# Designing an antibody Fv against a Bacteroidia ECF sigma factor

The target is an RNA polymerase sigma-70 factor of the ECF subfamily, from Bacteroidia.

Target sequence: MTTMQFNDRLLGLQDKLLYFALSLTANDEDARDLLQETILKALTYRKQFTANTNFKAWVFTIMKNTFINNYRRNQKTRNTFDGNEDAAGGL

Starting Fv, numbered sequentially along each chain: VH: QVQLVQSGAEVKKPGASVKVSCKASGYTFTTFDIHWVRQAPGQGLEWVGWISAYDGDTFYAQKFRGRVTMTRDTSISTAYMELSRLRSDDTAVYYCARGLGLGYSFSFGYWGRGTLVTVSS VL: QAVLTQPPSVSGAPGQRVTISCTGSSSNPGLRTSVHWYQQLPGTAPKLLIYGNNKRPSGVPDRFSGSKSGTSASLAITGLQAEDEADYYCQSLDIRGRVHVFGGGTQLTVL

In silico complex, binder last:
Amino acid sequence: MTTMQFNDRLLGLQDKLLYFALSLTANDEDARDLLQETILKALTYRKQFTANTNFKAWVFTIMKNTFINNYRRNQKTRNTFDGNEDAAGGL
Amino acid sequence: QVQLVQSGAEVKKPGASVKVSCKASGYTFTTFDIHWVRQAPGQGLEWVGWISAYDGDTFYAQKFRGRVTMTRDTSISTAYMELSRLRSDDTAVYYCARGLGLGYSFSFGYWGRGTLVTVSS
Amino acid sequence: QAVLTQPPSVSGAPGQRVTISCTGSSSNPGLRTSVHWYQQLPGTAPKLLIYGNNKRPSGVPDRFSGSKSGTSASLAITGLQAEDEADYYCQSLDIRGRVHVFGGGTQLTVL
Repeated sequence: MTTMQFNDRLLGLQDKLLYFALSLTANDEDARDLLQETILKALTYRKQFTANTNFKAWVFTIMKNTFINNYRRNQKTRNTFDGNEDAAGGL
Repeated sequence: QVQLVQSGAEVKKPGASVKVSCKASGYTFTTFDIHWVRQAPGQGLEWVGWISAYDGDTFYAQKFRGRVTMTRDTSISTAYMELSRLRSDDTAVYYCARGLGLGYSFSFGYWGRGTLVTVSS
Repeated sequence: QAVLTQPPSVSGAPGQRVTISCTGSSSNPGLRTSVHWYQQLPGTAPKLLIYGNNKRPSGVPDRFSGSKSGTSASLAITGLQAEDEADYYCQSLDIRGRVHVFGGGTQLTVL
């Protein structure tokens, strides 16, 4: 897959990814940040994508994992965890 | 320089079908969904559905399911909306629209000029 | 499908301030997502006026502003001018239904 083909496939998912980010964050600014971070990670780690696997699933997994990591970091910053762990882990 | 150029006005009889086109230019067509919005004379805006220009996936408002079909042809950067079993209350201007940009795809920053579809006996 | 409620009409004199409200249903997302605003001059396509609650696209004068609080959003127009006479629509995403919803529209009359 060429760099141009990879980028076009990734950007072709942006609206679906925004829907998913909104469902995870319930906040438009956080969803845009999550979308941007996901795109950056996908571009950075594109060589780890296995050509015979589901590209959409790979990108959505990046977003899900990014959300979980951001959520856990924010809980540690506040020095408390208020019981949202199952929701974050199940996304 | 993003442009959405729509096909011309149509006059149809009840029970017929209509297919409206929307040719995109000034951006990579496959990177944004195309939305369709209609407006009956003297009425408000009504969202019909969207199509992914990349993979052709669609989602329609419940009111139109079973009567609307959205397609696209990526070789000519064109999206289509077909509405079947037309009735007089389908008389409206039909717009295609695109999101403003990355992360702002759900605000419709670019609109076609609209296609008037008149359904009369 | 979710409902966004707008007043059917508002009016103001030149130079005055008017506001147009947009209220989400409590049984649906209740304006959980951003609200966008469109101006529609007679016989023309809608034009994006405000996006993301309070942001202006390039070319939109700063006398147009938006805000959102709870289940309600507001469009404010200051320094009202005759060319502001138009229909105004709010719009947001109903996340659960995955549908985009427009308000019923508000006709602004400049007296």

All structures and binding changes here are computed predictions rather than measurements.

## Light CDR1 and heavy CDR1

Trial 1. Is the variant with arginine in place of light Ser34 an improvement over the starting design?

Prediction: No, it is a step backward. Arginine forms a salt bridge with target Glu29 and keeps the backbone hydrogen bond to target Asp28, but loses serine's other hydrogen bond to that aspartate. The short polar contact may be worth more than the new charge pair, and serine stays.

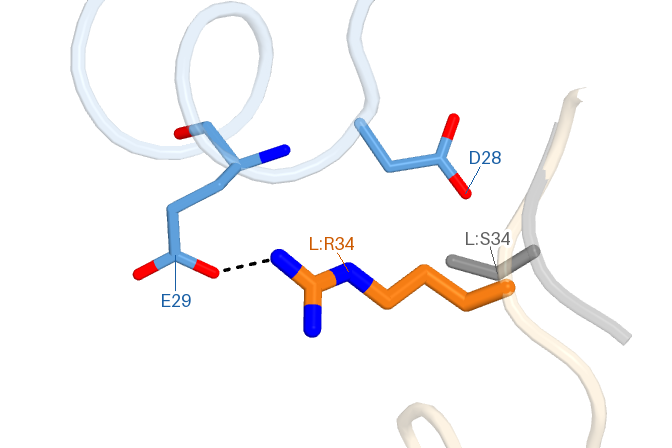
Arginine (orange) in place of light Ser34 (gray), with target Asp28 and Glu29 in blue. Each close-up shows one of several predicted models, with close polar atoms joined by dashes; the discussion ignores those that don't recur across predictions.

Trial 2. Does histidine in place of heavy Thr31 leave predicted affinity unchanged?

Prediction: No, modelled affinity increases. Like threonine, histidine rests against target Leu11 and makes a backbone hydrogen bond with target Gln14. It also reaches target Asp8 with a hydrogen bond, the likely source of the gain. This variant becomes the running best.

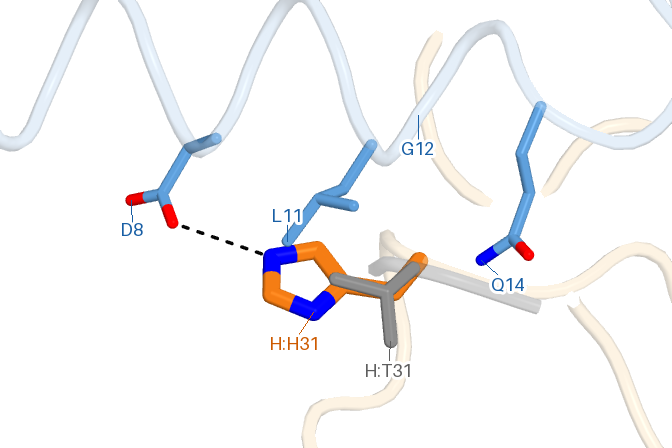
Histidine in place of heavy Thr31, with target Asp8, Leu11, Gly12 and Gln14.

## The CDR3 loops and heavy CDR1

Trial 3. With threonine in place of heavy His31 and valine in place of heavy Gly103, does the Fv bind less well than the running best?

Prediction: Yes, it is expected to bind far less well. The hydrogen bond to target Asp8 disappears. In CDR3, where glycine only grazes the target, valine presses against target Arg32, Leu35 and Gln36, while neighbouring heavy Tyr104 loses its hydrogen bond to that arginine. Both mutations may contribute.

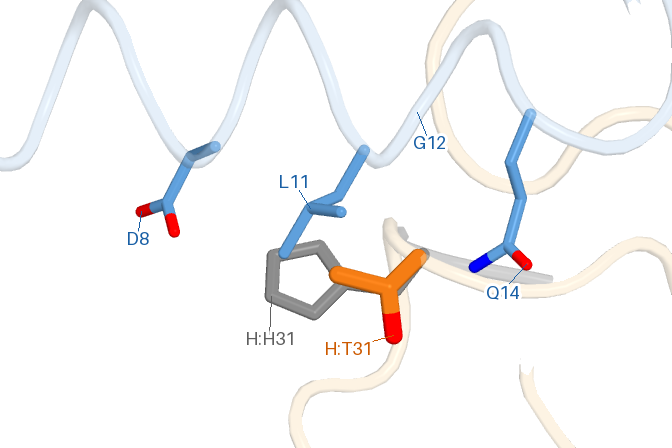
Threonine in place of heavy His31, with target Asp8, Leu11, Gly12 and Gln14.

Trial 4. Is arginine in place of heavy Gly103 an improvement over the running best?

Prediction: No, it is a large step backward. The variant cannot be placed reliably on the target, so no contacts explain the loss. A long, positive side chain may be hard to accommodate beside target Leu18, Arg32 and Leu35.

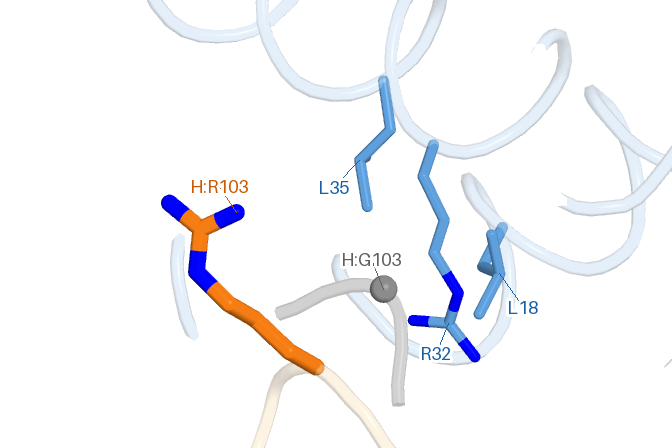
Arginine in place of heavy Gly103, with target Leu18, Arg32 and Leu35.

Trial 5. Do threonine in place of heavy His31 and asparagine in place of light His100 leave predicted affinity intact?

Prediction: No, computed affinity drops sharply. Threonine again gives up the bond to target Asp8. At light position 100, in CDR3, neither residue touches the target consistently, so the contacts do not reveal that mutation's share.

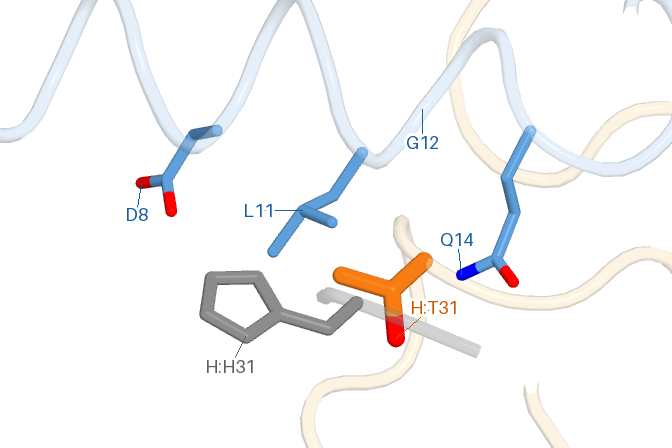
Threonine in place of heavy His31, shown with target Asp8, Leu11, Gly12 and Gln14.

Trial 6. Does the variant with tyrosine in place of heavy Ser105 bind less well than the running best?

Prediction: Yes, modelled binding is weaker. This CDR3 serine sits against target Asp15 and hydrogen-bonds to it. Tyrosine lies instead against target Asp28, Glu29 and Arg32. Both carry a hydroxyl, but the ring probably holds it too far out to preserve the bond.

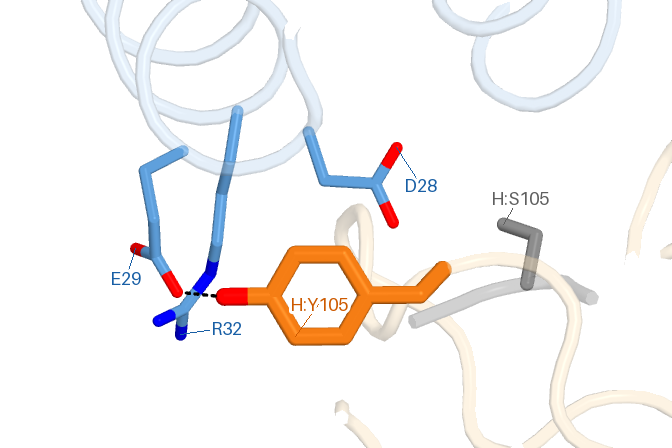
Tyrosine in place of heavy Ser105, with the old binder laid onto the new pose beside target Asp28, Glu29 and Arg32.

Trial 7. Does asparagine in place of heavy Gly103 improve on the running best?

Prediction: No, it is a major setback. Asparagine meets target Arg32 and Gln36, but heavy Tyr104 loses its hydrogen bond to that arginine, and heavy Ser105 no longer nestles against target Asp15. The valine variant shows the same losses, suggesting that glycine's small size or flexibility helps seat the loop.

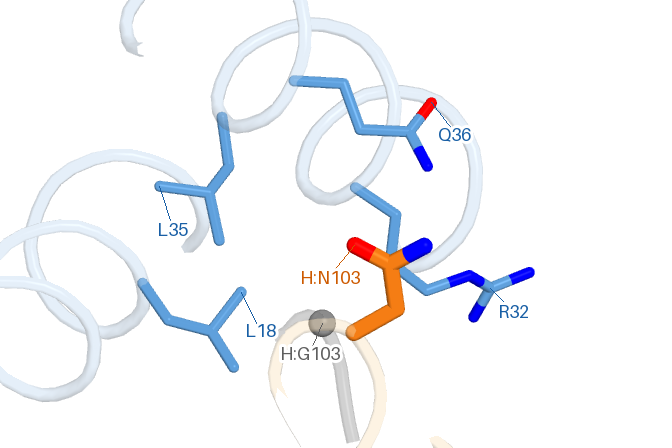
Asparagine in place of heavy Gly103, with target Leu18, Arg32, Leu35 and Gln36.

Trial 8. Does tyrosine in place of light His100 preserve predicted affinity?

Prediction: No, modelled affinity falls steeply. Neither residue makes a lasting target contact here, yet heavy Leu102 loses touch with target Gln14. The larger ring might disturb the neighbouring loops, though the contacts do not explain so large a drop.

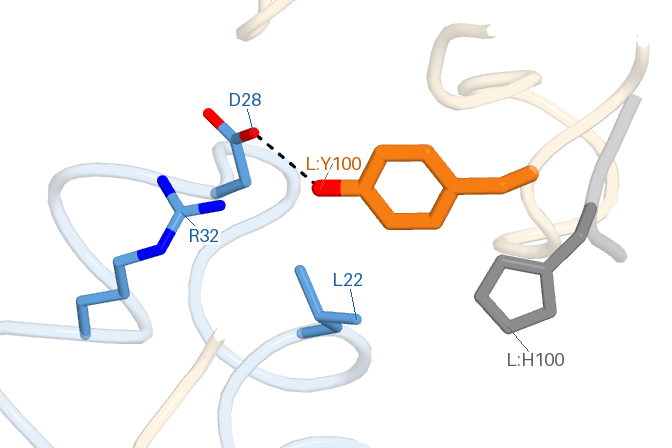
Tyrosine in place of light His100, with the old binder laid onto the new pose and target Leu22, Asp28 and Arg32 drawn.

Trial 9. With asparagine in place of heavy His31, does the Fv bind less well than the running best?

Prediction: Yes, computed binding is much weaker. Asparagine keeps the contacts with target Leu11 and Gln14 but misses target Asp8, and the hydrogen bond from heavy Tyr104 to target Arg32 also goes. Polarity alone seems insufficient, since neither asparagine nor threonine matches histidine's reach.

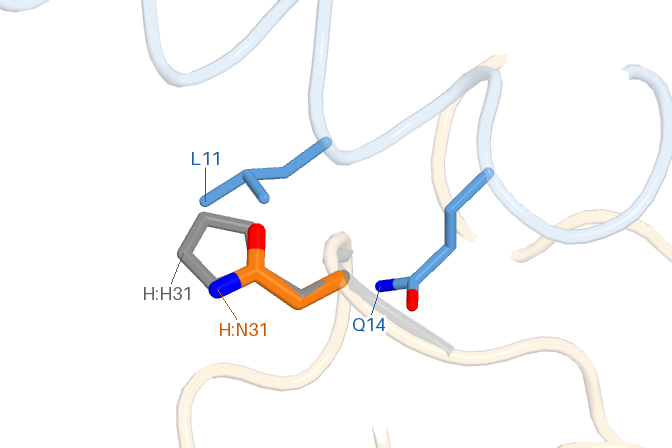
Asparagine in place of heavy His31, with the old binder laid onto the new pose beside target Leu11 and Gln14.

Trial 10. Is the variant with arginine in place of heavy Thr30 and leucine in place of heavy Phe106 an improvement over the running best?

Prediction: Yes, it is an improvement. In CDR1, threonine only brushes target Gly12, whereas arginine forms a salt bridge with target Asp8. In CDR3, leucine covers the same hydrophobic patch as phenylalanine: target Leu18, Tyr19 and Leu22. Elsewhere, heavy Asp57 gains a salt bridge with target Lys16, while heavy Ser52 and Tyr104 lose hydrogen bonds. This trial cannot divide the credit, and both mutations enter the running best.

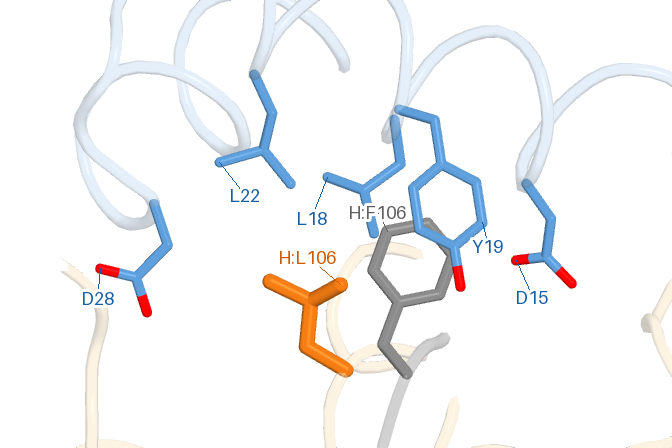
Leucine in place of heavy Phe106, with target Asp15, Leu18, Tyr19, Leu22 and Asp28.

Trial 11. Do lysine in place of heavy Phe32 and arginine in place of heavy Gly103 leave predicted affinity intact?

Prediction: No, expected affinity drops. Lysine keeps phenylalanine's contact with target Gln14 and adds a salt bridge to target Asp15. Arginine pairs with target Asp33 and hydrogen-bonds to target Gln36 and the backbone of target Arg32. However, it also sits near that residue's positive charge, and heavy Leu106 loses contact with target Leu22. Repulsion and poorer packing may outweigh the new bonds, though neither mutation can be blamed alone.

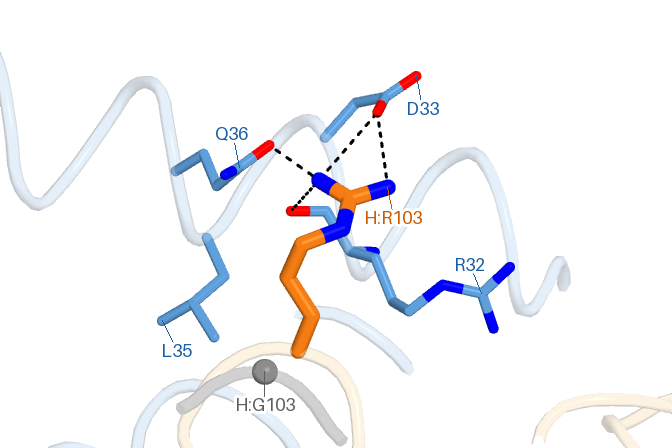
Arginine in place of heavy Gly103, with target Arg32, Asp33, Leu35 and Gln36.

Trial 12. With asparagine in place of heavy Leu102 and methionine in place of light His100, does the Fv bind less well than the running best?

Prediction: Yes, it is expected to bind far less well. In the running best, the leucine lies against target Gln14 and Ile39, and the histidine now hydrogen-bonds to target Tyr19. The variant has no dependable modelled arrangement, so lost hydrophobic packing and a lost hydrogen bond are only possible causes.

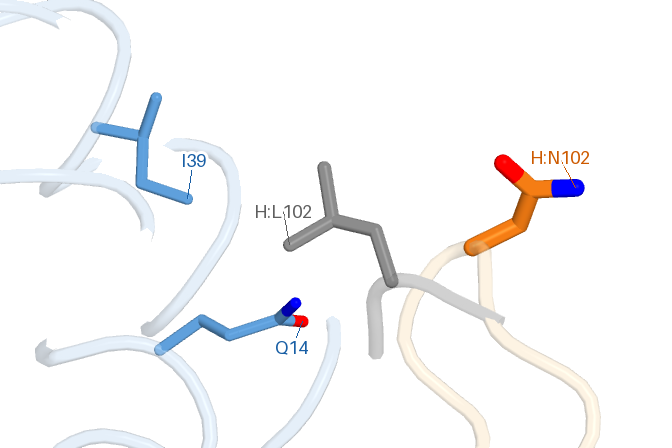
Asparagine in place of heavy Leu102, with the variant laid onto the earlier design's pose beside target Gln14 and Ile39.

## Heavy CDR1 and CDR2

Trial 13. Is asparagine in place of heavy Arg30 an improvement over the running best?

Prediction: No, it is a step backward. The shorter, neutral side chain only skims target Asp8 and Gly12, and the salt bridge is gone. Heavy Ser52 and Tyr104 regain their hydrogen bonds without making up the difference, which suggests that arginine's charge pairing matters in its own right.

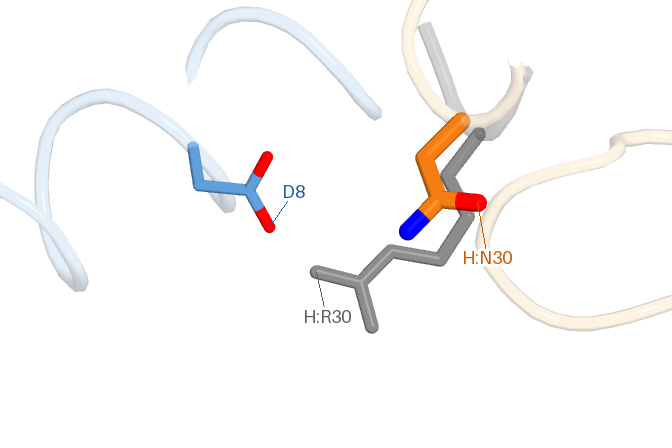
Asparagine in place of heavy Arg30, with target Asp8.

Trial 14. Do asparagine in place of heavy Arg30 and arginine in place of heavy Asp57 preserve predicted affinity?

Prediction: No, computed affinity drops sharply. The salt bridges from these positions to target Asp8 and Lys16 vanish, and the new CDR2 arginine sits near the like charge of target Lys56. The loss exceeds that with asparagine alone, so the charge reversal probably adds its own cost.

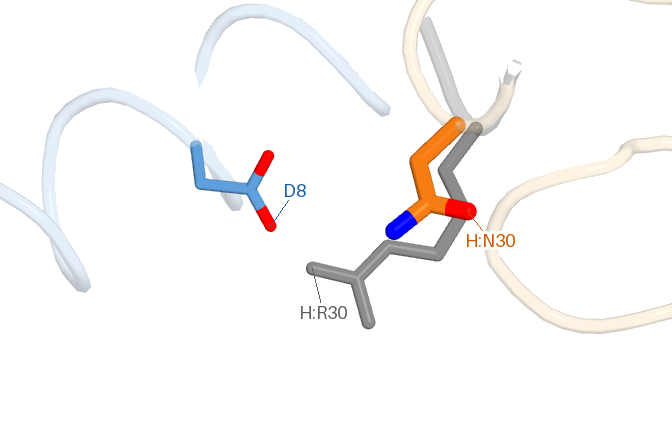
Asparagine in place of heavy Arg30 in the double variant, with target Asp8.

Trial 15. Does the variant with glycine in place of heavy Asp33 bind less well than the running best?

Prediction: No, it is expected to bind about as well. This CDR1 aspartate makes a backbone hydrogen bond with target Asp15 and rests against it, bringing negative charges together. Glycine keeps the bond but removes both the repulsion and the packing, effects that may cancel. The running best is unchanged.

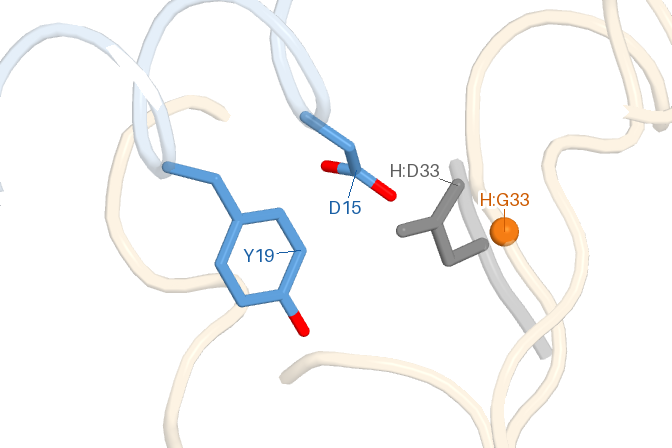
Glycine in place of heavy Asp33, with target Asp15 and Tyr19.

Trial 16. Does tyrosine in place of heavy Asp55 improve on the running best?

Prediction: No, it is a large step backward. Tyrosine lies against target Leu13 and Lys16, but cannot replace this CDR2 aspartate's salt bridge to the lysine. Although heavy Tyr54 gains a hydrogen bond to target Asp8, the lost charge pair appears to matter more.

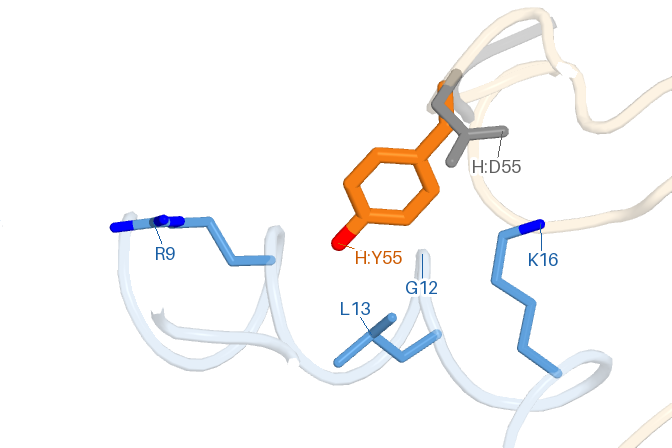
Tyrosine in place of heavy Asp55, with target Arg9, Gly12, Leu13 and Lys16.

Trial 17. Does asparagine in place of heavy Asp33 leave predicted affinity unchanged?

Prediction: No, modelled affinity increases. Asparagine retains the backbone hydrogen bond and the packing against target Asp15, without the negative charge. Read alongside the glycine result, this suggests that removing the repulsion pays when the side chain's shape is preserved. The mutation is carried forward.

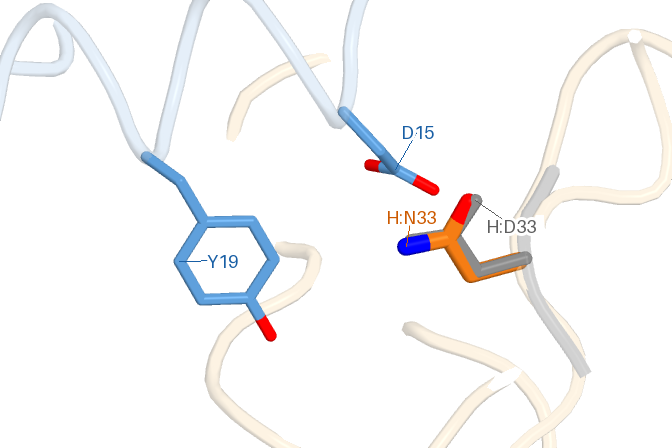
Asparagine in place of heavy Asp33, with target Asp15 and Tyr19.

## The whole interface

The best design overall comes from trial 17 and carries heavy Arg30, His31, Asn33 and Leu106, with the light chain unchanged. Its interface is modelled with confidence, and it is predicted to bind far better than the starting Fv.

Final sequence: VH: QVQLVQSGAEVKKPGASVKVSCKASGYTFRHFNIHWVRQAPGQGLEWVGWISAYDGDTFYAQKFRGRVTMTRDTSISTAYMELSRLRSDDTAVYYCARGLGLGYSLSFGYWGRGTLVTVSS VL: QAVLTQPPSVSGAPGQRVTISCTGSSSNPGLRTSVHWYQQLPGTAPKLLIYGNNKRPSGVPDRFSGSKSGTSASLAITGLQAEDEADYYCQSLDIRGRVHVFGGGTQLTVL

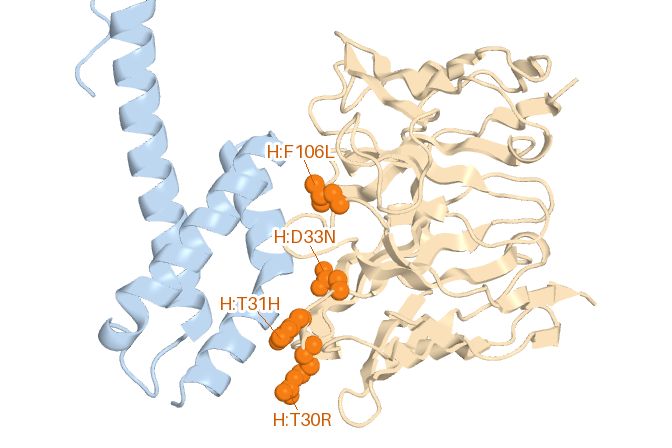
The final complex, with the target in pale blue, the binder in pale orange and the side chains that differ from the start as orange spheres.

The predictions favor matching the target's charges with heavy CDR1 and CDR2. Target Asp8 is best met by a long, positive side chain at heavy position 30 and histidine at heavy 31. Target Asp15 suits a neutral amide at heavy 33 and a small hydroxyl at heavy 105, while target Lys16 suits acidic residues at heavy 55 and 57.

In heavy CDR3, the favored design keeps Gly103 and has hydrophobic side chains at 102, against target Ile39, and at 106, against target Leu18 and Leu22, though neither hydrophobic position is tested alone. On the light chain, the predictions favor retaining Ser34 for target Asp28 and His100 for target Tyr19.

They disfavor added bulk at heavy 103 and 105 or light 34 and 100, like charges in close quarters, and trading a well-placed hydrogen bond or salt bridge for a larger side chain that simply touches more of the target.